Engineer: The target is a plasmid replication, integration and excision activator from Actinomycetes: MAIQKGHRFPMEHADAFPRGLMLLGPIGPDMEFERPNVQKADPATGLRQWAGAVSDPDEPKAKRASFVVTFLAEVQPVPSTPELVAGSGIRMIELEGLTAEPRRMGQGEYTYVGYVYRATGIRGDVNSPAPVSKSSSAPRGETVKAGA

The starting binder is an antibody Fv: VH: DVQLQESGPSLVKPSQTLSLTCSVTGDSITDNIWSWIRKFPGNRLEYMGFVSLDGRLSYNPSLKSRISITRDTSKNQYYLDLNSVTTEDTATYYCANFFGDYWGQGTLVTVSA VL: DIVLTQSPATLSVTPGNSVSLSCRASQSVSSPLHWYQQKSHESPRLLIKYASILLSGIPSRFSGSGSGTDFTLSINSVETEDFGMYFCQQLGKLPLTFGGGTKLEIK

Folding the sequences together gives this model.
């Protein structure tokens, strides 16, 4: 069966953002336009939607360097990384559960394929369990055998 | 297409407040960090301050008691107020995003009696 | 404050020759050092971000290098359109600062 429109392609963060990704401020609830006190829910997963403005330092085209990532989570993602410049709100982040959805962008005769980025969280989120390092003998989510 | 445009008076008297507006089109003001920068005669650039996405402010300490940056998200604008100006505040004033990708055209403000 | 010292203050060059512009920081700046070009009566134009990343639309004859305290903007085969002021800016530590500039002029 061919890939259908709206498919969300899983991606590794390092493949999408090889020089990292900067979160520009707090991740806030993504509200419905027509009902501004109702937070959007993702129709595919049922999870609440959150929005984070980000910047890709590797992107040479200014218009494409800054965009919004949609987070699919029941609780607000809260990064634990320090601010790069005090007072700026800018933090380097690593996305978890990253997907890219190809989407036609632009207007009129000048359209192009862009991507809608979604994530389920941020590595080292204040509410997330500690991740298992890839250099360990166990992948993430496996129980590590205790010594003895 | 993101565009920034400064507006405000070109002449301000000493001791008054210099007030400028930056109008942003082609993007939401809440999706970037916005700044004010000025260029003095003699080609010296000074970073005046910025406002973060969630409204936090950072001011150059040399201006801290005189500068105010505010924004109006409903108008997609942000503002500079510089109190108690002197002739040394004569400069071209620019609005720009924090990363320097987008700049306004600049507005010359002369402080003269 | 991090002081950015640009040298030389003025650089005269015959078109076709290559040049290097220096920006030296008084303290280490990791990578958030940007280079701007400003021509008469124009706004600054970002050329290079994060020391070495060339912006779209900037000619490939421009390149940036360096880290820590010593940064260089290189222009291979200068063209007449390249004359003007060049500024570096650090975004690593408050207050954010610019260098004093290098004027690139025709010899």
């Amino acid at each position: 069966m061919a890939i259908q429109k709206g498919h969300r392609f899983p991606m590794e963060h390092a493949d999408a953002f090889p020089r990292g990704l900067m979160l520009l401020g707090p991740i806030g609830p993504d509200m419905e336009f027509e009902r501004p006190n109702v937070q959007k829910a993702d129709p595919a997963t049922g999870l609440r939607q959150w929005a984070g403005a980000v910047s890709d330092p590797d992107e040479p085209k200014a218009k494409r360097a800054s965009f919004v990532v949609t987070f699919l989570a029941e609780v607000q993602p809260v990064p634990s990384t320090p601010e790069l410049v005090a007072g700026s709100g800018i933090r380097m982040i690593e996305l978890e559960g990253l997907t890219a959805e190809p989407r036609r962008m632009g207007q009129g005769e000048y359209t192009y394929v862009g991507y809608v980025y979604r994530a389920t969280g941020i590595r080292g989120d204040v509410n997330s369990p500690a991740p298992v390092s890839k250099s360990s003998s166990a992948p993430r989510g496996e129980t590590v055998k205790a010594g003895a | 297409d993101v565009q920034l445009q400064e507006s405000g008076p070109s002449l301000v008297k000493p001791s008054q407040t210099l007030s400028l507006t930056c109008s942003v089109t082609g993007d939401s003001i809440t999706d970037n960090i916005w700044s004010w920068i000025r260029k003095f005669p003699g080609n010296r650039l000074e970073y005046m301050g910025f406002v973060s996405l969630d409204g936090r402010l950072s001011y150059n300490p040399s201006l801290k008691s005189r500068i105010s940056i505010t924004r109006d998200t409903s108008k997609n604008q942000y503002y500079l107020d510089l109190n108690s100006v002197t002739t040394e505040d004569t400069a071209t004033y620019y609005c720009a995003n924090f990363f320097g990708d987008y700049w306004g055209q600049g507005t010359l403000v002369t402080v003269s009696a | 404050d991090i002081v950015l010292t640009q040298s030389p203050a003025t650089l005269s060059v015959t078109p076709g020759n290559s040049v290097s512009l220096s920006c030296r920081a008084s303290q280490s700046v990791s990578s958030p050092l940007h280079w701007y070009q400003q021509k008469s009566h124009e706004s600054p134009r970002l050329l290079i971000k994060y020391a070495s990343i060339l912006l779209s639309g900037i000619p490939s004859r421009f390149s940036g290098s360096g880290s820590g305290t010593d940064f260089t903007l290189s222009i291979n085969s200068v063209e007449t359109e390249d004359f003007g002021m060049y500024f570096c800016q650090q975004l690593g530590k408050l207050p954010l600062t610019f260098g004093g500039g290098t004027k690139l002029e025709i010899k």

Where do they meet?

Analyst: Mostly along target loops. The heavy chain covers a hydrophobic patch of Met22, Leu24 and Ile90, while both chains reach the stretches from Pro57 to Lys63 and Glu83 to Ser88. Binder residues carry H: or L: and are numbered sequentially along each chain; target residues have no prefix. Every structure and effect on binding here comes from computation, not experiment.

Engineer: What happens with H:Arg56Leu and L:Leu91Asp?

Analyst: The variant scores far below the starting design, which remains the incumbent. In CDR-H2, H:Arg56 forms a salt bridge with Glu83 and rests against Gly87, while L:Leu91 only grazes Val85. Leucine cannot keep that charge pair, a plausible cost, but the variant has no reliable modelled pose, and either substitution could be responsible.

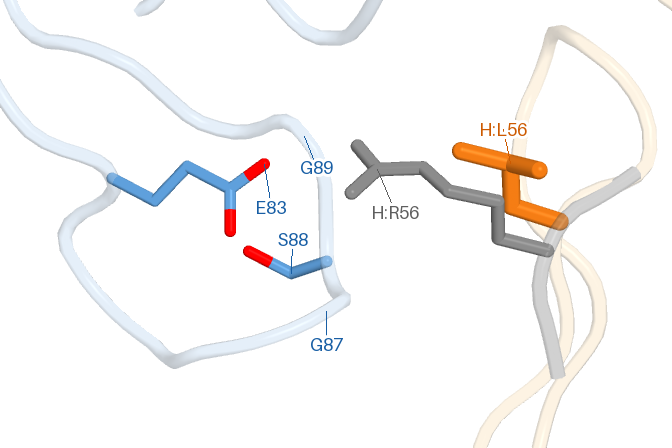
H:Arg56Leu is overlaid on the earlier pose near Glu83 and Gly87, with the old side chain gray, the new one orange and target residues blue. The close-ups each come from a single predicted structure, whose polar contacts are dashed; a bond that most other predictions lack is treated as absent in the text.

Engineer: And H:Ser52Thr with H:Arg56Glu?

Analyst: That pair is predicted to diminish binding greatly. H:Ser52 ordinarily lies against Ser88, but this variant cannot be placed with confidence. Glutamate would face Glu83 with a like charge. Both replacements of H:Arg56 remove the salt bridge, suggesting it matters, though neither comes alone.

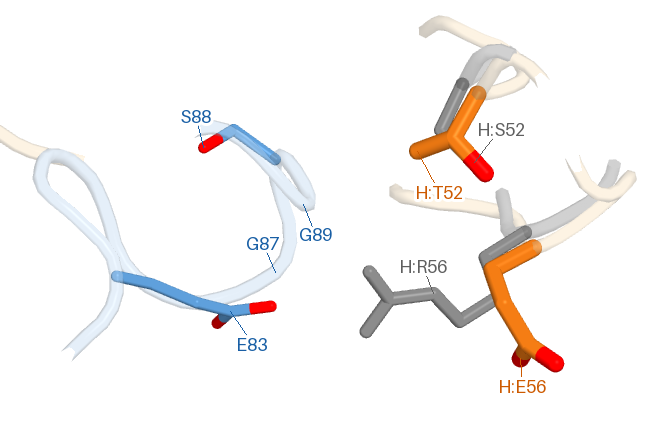
H:Ser52Thr and H:Arg56Glu appear with Glu83, Gly87 and Ser88.

Engineer: What about L:Pro32Leu and L:Leu55Met?

Analyst: Together they are predicted to boost binding, and the variant becomes the incumbent. In CDR-L1, proline has no steady contact, whereas leucine reaches Leu84. In CDR-L2, L:Leu55 only brushes Pro60, while the flexible methionine settles against Ala62. Added nonpolar contact may explain the gain, although the credit cannot be divided. Among other shifts, H:Asp1 gains a salt bridge with Lys63.

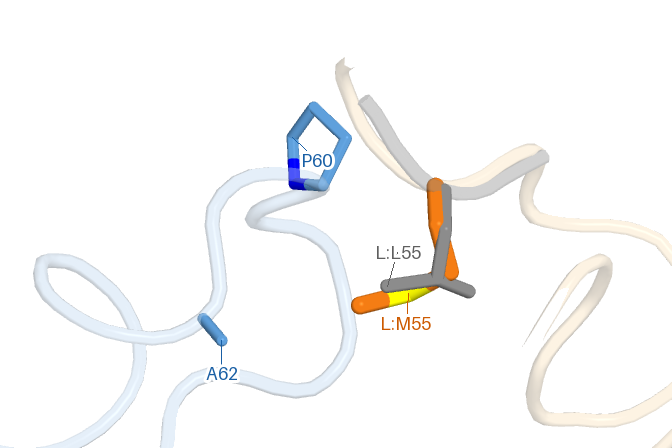
L:Leu55Met is shown beside Pro60 and Ala62.

Engineer: How do H:Asp101Val and L:Lys93Leu fare?

Analyst: The variant is expected to be a weaker binder and is set aside. Valine still touches Ala62 from CDR-H3, while L:Leu93 loses lysine's faint contact with Val85. Nearby, H:Tyr102 loses its hydrogen bond to the Lys63 backbone and L:Leu94 leaves Gly87, so the cost may be indirect.

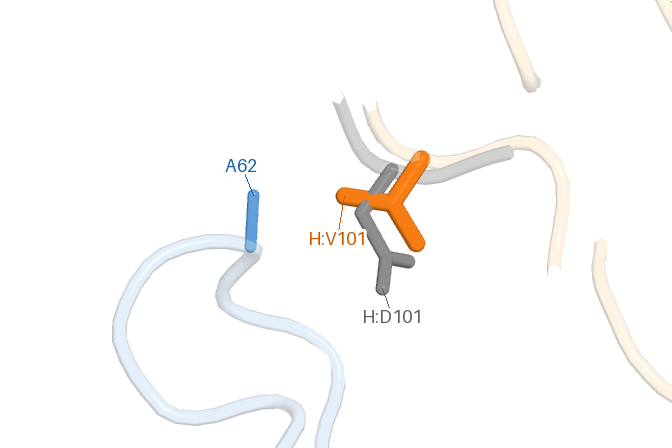
H:Asp101Val is drawn with Ala62.

Engineer: What do H:Phe99Leu and H:Asp101Arg do?

Analyst: They are predicted to be very harmful, and no dependable pose emerges. In the incumbent, H:Phe99 spans Met22, Leu24 and Ile90. Leucine may cover that patch less fully than an aromatic ring, while arginine brings bulk and a reversed charge beside Ala62. Either could contribute.

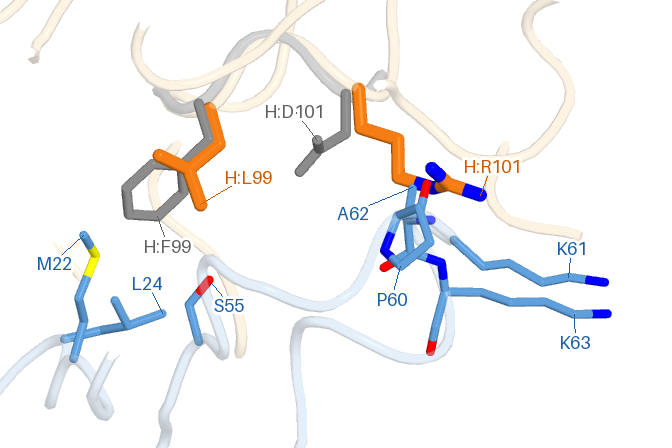
H:Phe99Leu and H:Asp101Arg are overlaid on the earlier pose near Met22, Leu24 and Ala62.

Engineer: And H:Asp31Arg with H:Asp101Glu?

Analyst: This variant scores above the incumbent and replaces it. In CDR-H1, aspartate only skims Leu24, Ala53 and Val68, whereas arginine packs against Val68, perhaps using its long aliphatic stem. Glutamate preserves both the negative charge and the Ala62 contact. The firmer packing is a possible explanation, but neither substitution is isolated.

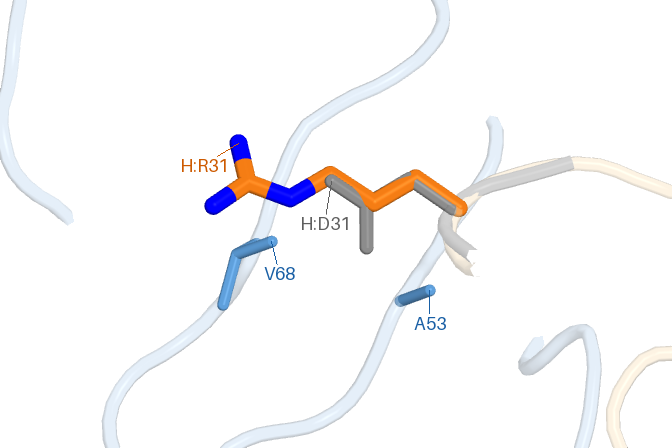
H:Asp31Arg appears beside Ala53 and Val68.

Engineer: What comes of H:Asp54Ser and L:Leu94Val?

Analyst: They are predicted to be harmless but offer no advantage, so neither is kept. Serine meets Pro26 just as aspartate does. The shorter valine only grazes Val85 and Ala86, where leucine lies against Val85 and Gly87. New heavy-chain contacts with Gly87 and Ser88 may compensate.

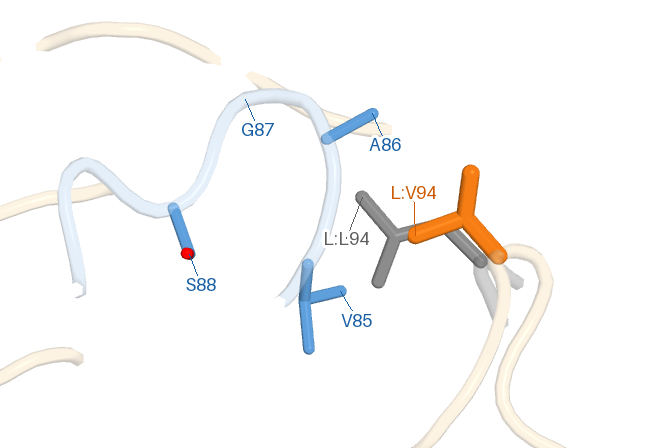
L:Leu94Val is shown with Val85, Ala86 and Gly87.

Engineer: How about H:Glu101Thr and L:Met55Phe?

Analyst: Predicted binding falls sharply. Threonine gives up the negative charge and hardly reaches Ala62 and Ala65. Phenylalanine leans on Ala62, whereas methionine in the current incumbent lies against Pro60. The rigid ring may suit this loop poorly. Also, every variant lacking an acid at H:101 has fared worse, though always with a second substitution.

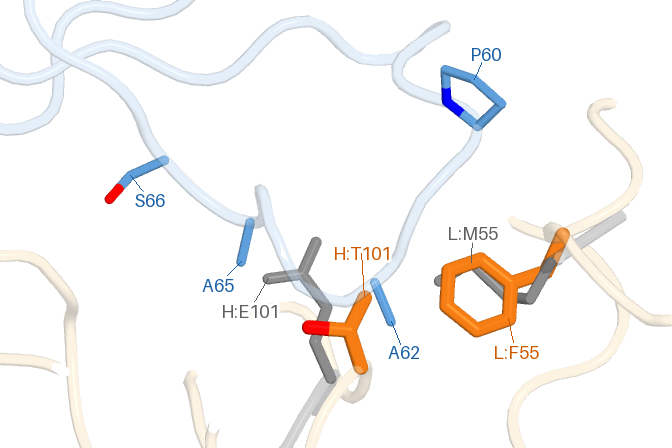
L:Met55Phe and H:Glu101Thr are drawn with Pro60, Ala62 and Ala65.

Engineer: What does L:Ser56Pro do alone?

Analyst: It is expected to give a much weaker binder. The serine backbone hydrogen-bonds to the backbone of Pro60, and the residue touches both Pro60 and Lys61. Proline, which has no amide hydrogen to donate, keeps only the Pro60 packing. Losing that bond probably unsettles the surroundings, since L:Lys49 also releases Glu59, H:Glu101 leaves Ala62 and H:Phe99 leaves Ser55.

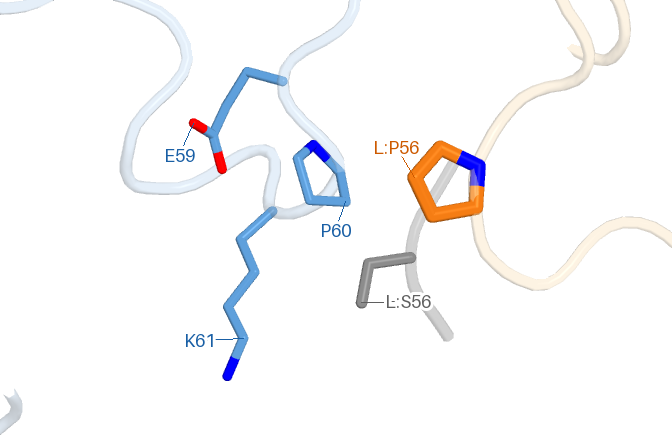
L:Ser56Pro appears with Glu59, Pro60 and Lys61.

Engineer: And H:Ile33Arg with H:Glu101Asp?

Analyst: The variant scores far below the incumbent and has no trustworthy pose. H:Ile33 normally sits against Ile90, where arginine would push a charge into hydrophobic surroundings. Aspartate at H:101 contacts Ala62 in earlier incumbents, so arginine is the likelier cause, though that is an inference.

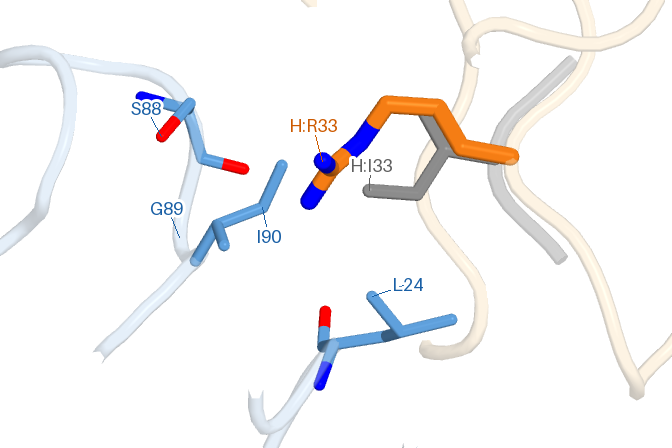
H:Ile33Arg is overlaid on the earlier pose near Leu24 and Ile90.

Engineer: What about H:Ile33Phe and L:Ile53Tyr?

Analyst: The pair is predicted to diminish binding severely, which the local contacts do not explain. Phenylalanine keeps Ile90 and adds Leu24. Tyrosine keeps Arg19, hydrogen-bonds to it and reaches Pro57 and Asp58. Elsewhere, however, H:Arg56 trades its Glu83 salt bridge for a hydrogen bond to the Ser88 backbone, and contacts with Gly25 and Ser55 disappear. The larger rings may shift the overall fit.

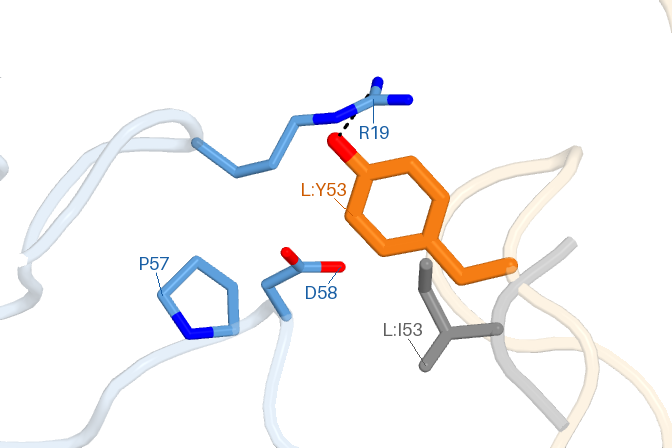
L:Ile53Tyr is shown beside Arg19, Pro57 and Asp58.

Engineer: How does L:Ser56Thr compare?

Analyst: It scores about level with the incumbent, so serine stays. Threonine retains the backbone bond with Pro60 and adds hydrogen bonds to the Pro60 and Lys61 backbones, while heavy-chain contacts with Ser88 and Gly25 lapse. Considered alongside proline, this suggests that an available backbone amide matters more here than extra bonds.

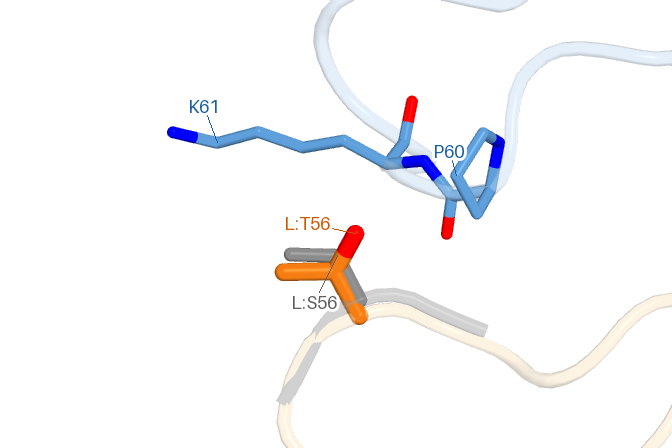
L:Ser56Thr is drawn with Pro60 and Lys61.

Engineer: What happens with L:Lys49Met?

Analyst: It is predicted to be highly harmful. This framework lysine hydrogen-bonds to the backbones of Asp56 and Glu59 and lies against Pro57. Methionine has a similar shape but no ammonium group to engage carbonyl oxygens, and no convincing pose results. Those bonds probably anchor the target loop.

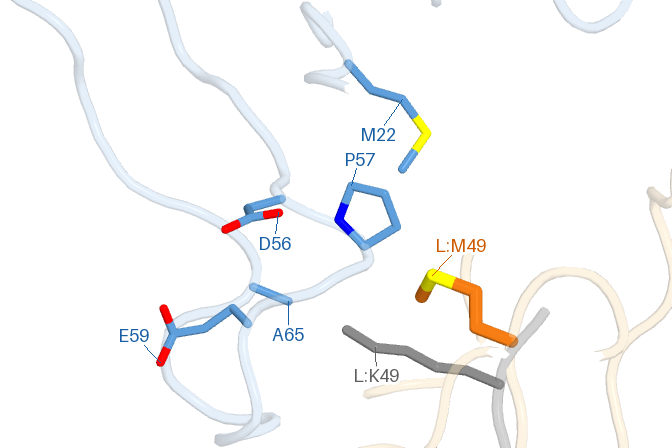
L:Lys49Met appears with Asp56, Pro57 and Glu59.

Engineer: And H:Leu53Val?

Analyst: That substitution is predicted to be helpful and is carried forward. From CDR-H2, valine touches Leu24 and Gly25 just as leucine does, while H:Phe50 loses its contact with Ser88. The contacts do not explain the gain, though a compact side chain may fit more comfortably.

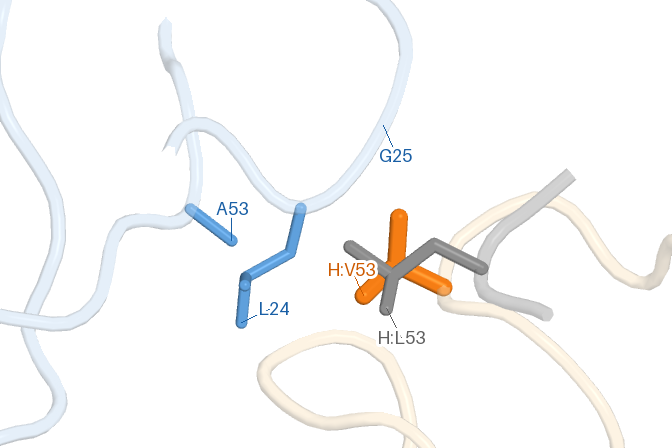
H:Leu53Val is shown beside Leu24, Gly25 and Ala53.

Engineer: Which design is best overall?

Analyst: The one combining H:Asp31Arg, H:Leu53Val, H:Asp101Glu, L:Pro32Leu and L:Leu55Met. It has a confidently modelled interface and is expected to be a much stronger binder than the starting design: VH: DVQLQESGPSLVKPSQTLSLTCSVTGDSITRNIWSWIRKFPGNRLEYMGFVSVDGRLSYNPSLKSRISITRDTSKNQYYLDLNSVTTEDTATYYCANFFGEYWGQGTLVTVSA VL: DIVLTQSPATLSVTPGNSVSLSCRASQSVSSLLHWYQQKSHESPRLLIKYASILMSGIPSRFSGSGSGTDFTLSINSVETEDFGMYFCQQLGKLPLTFGGGTKLEIK

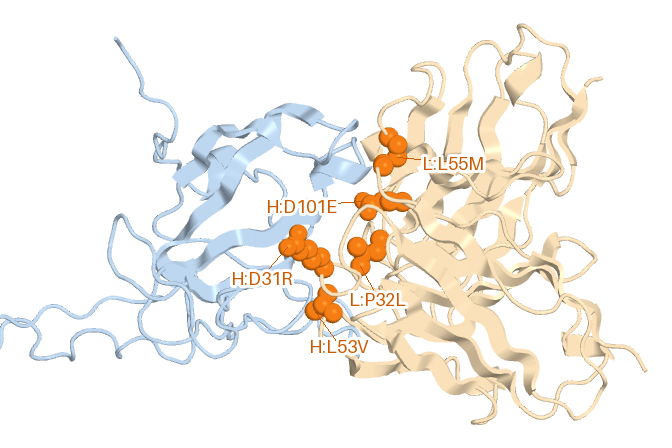
The final complex shows the target in pale blue, the binder in pale orange and the substituted side chains as orange spheres.

Engineer: So what does this target want from a binder?

Analyst: The predictions favor hydrophobic cover over Met22, Leu24 and Ile90, from aromatic H:Phe98 and H:Phe99 and compact H:Ile33 and H:Val53. Around that patch they favor polar anchors: L:Lys49 bonding to the target backbone, serine or threonine at L:56 pairing with Pro60, and probably H:Arg56 opposite Glu83 and an acid at H:101. L:Leu32 with L:Met55, and H:Arg31 with H:Glu101, are supported only as pairs.

They argue against proline at L:56 and methionine at L:49. Less certainly, because those substitutions come with partners, they also disfavor bulk or charge at H:33, a smaller side chain at H:99, and removing or reversing the charges at H:56 and H:101.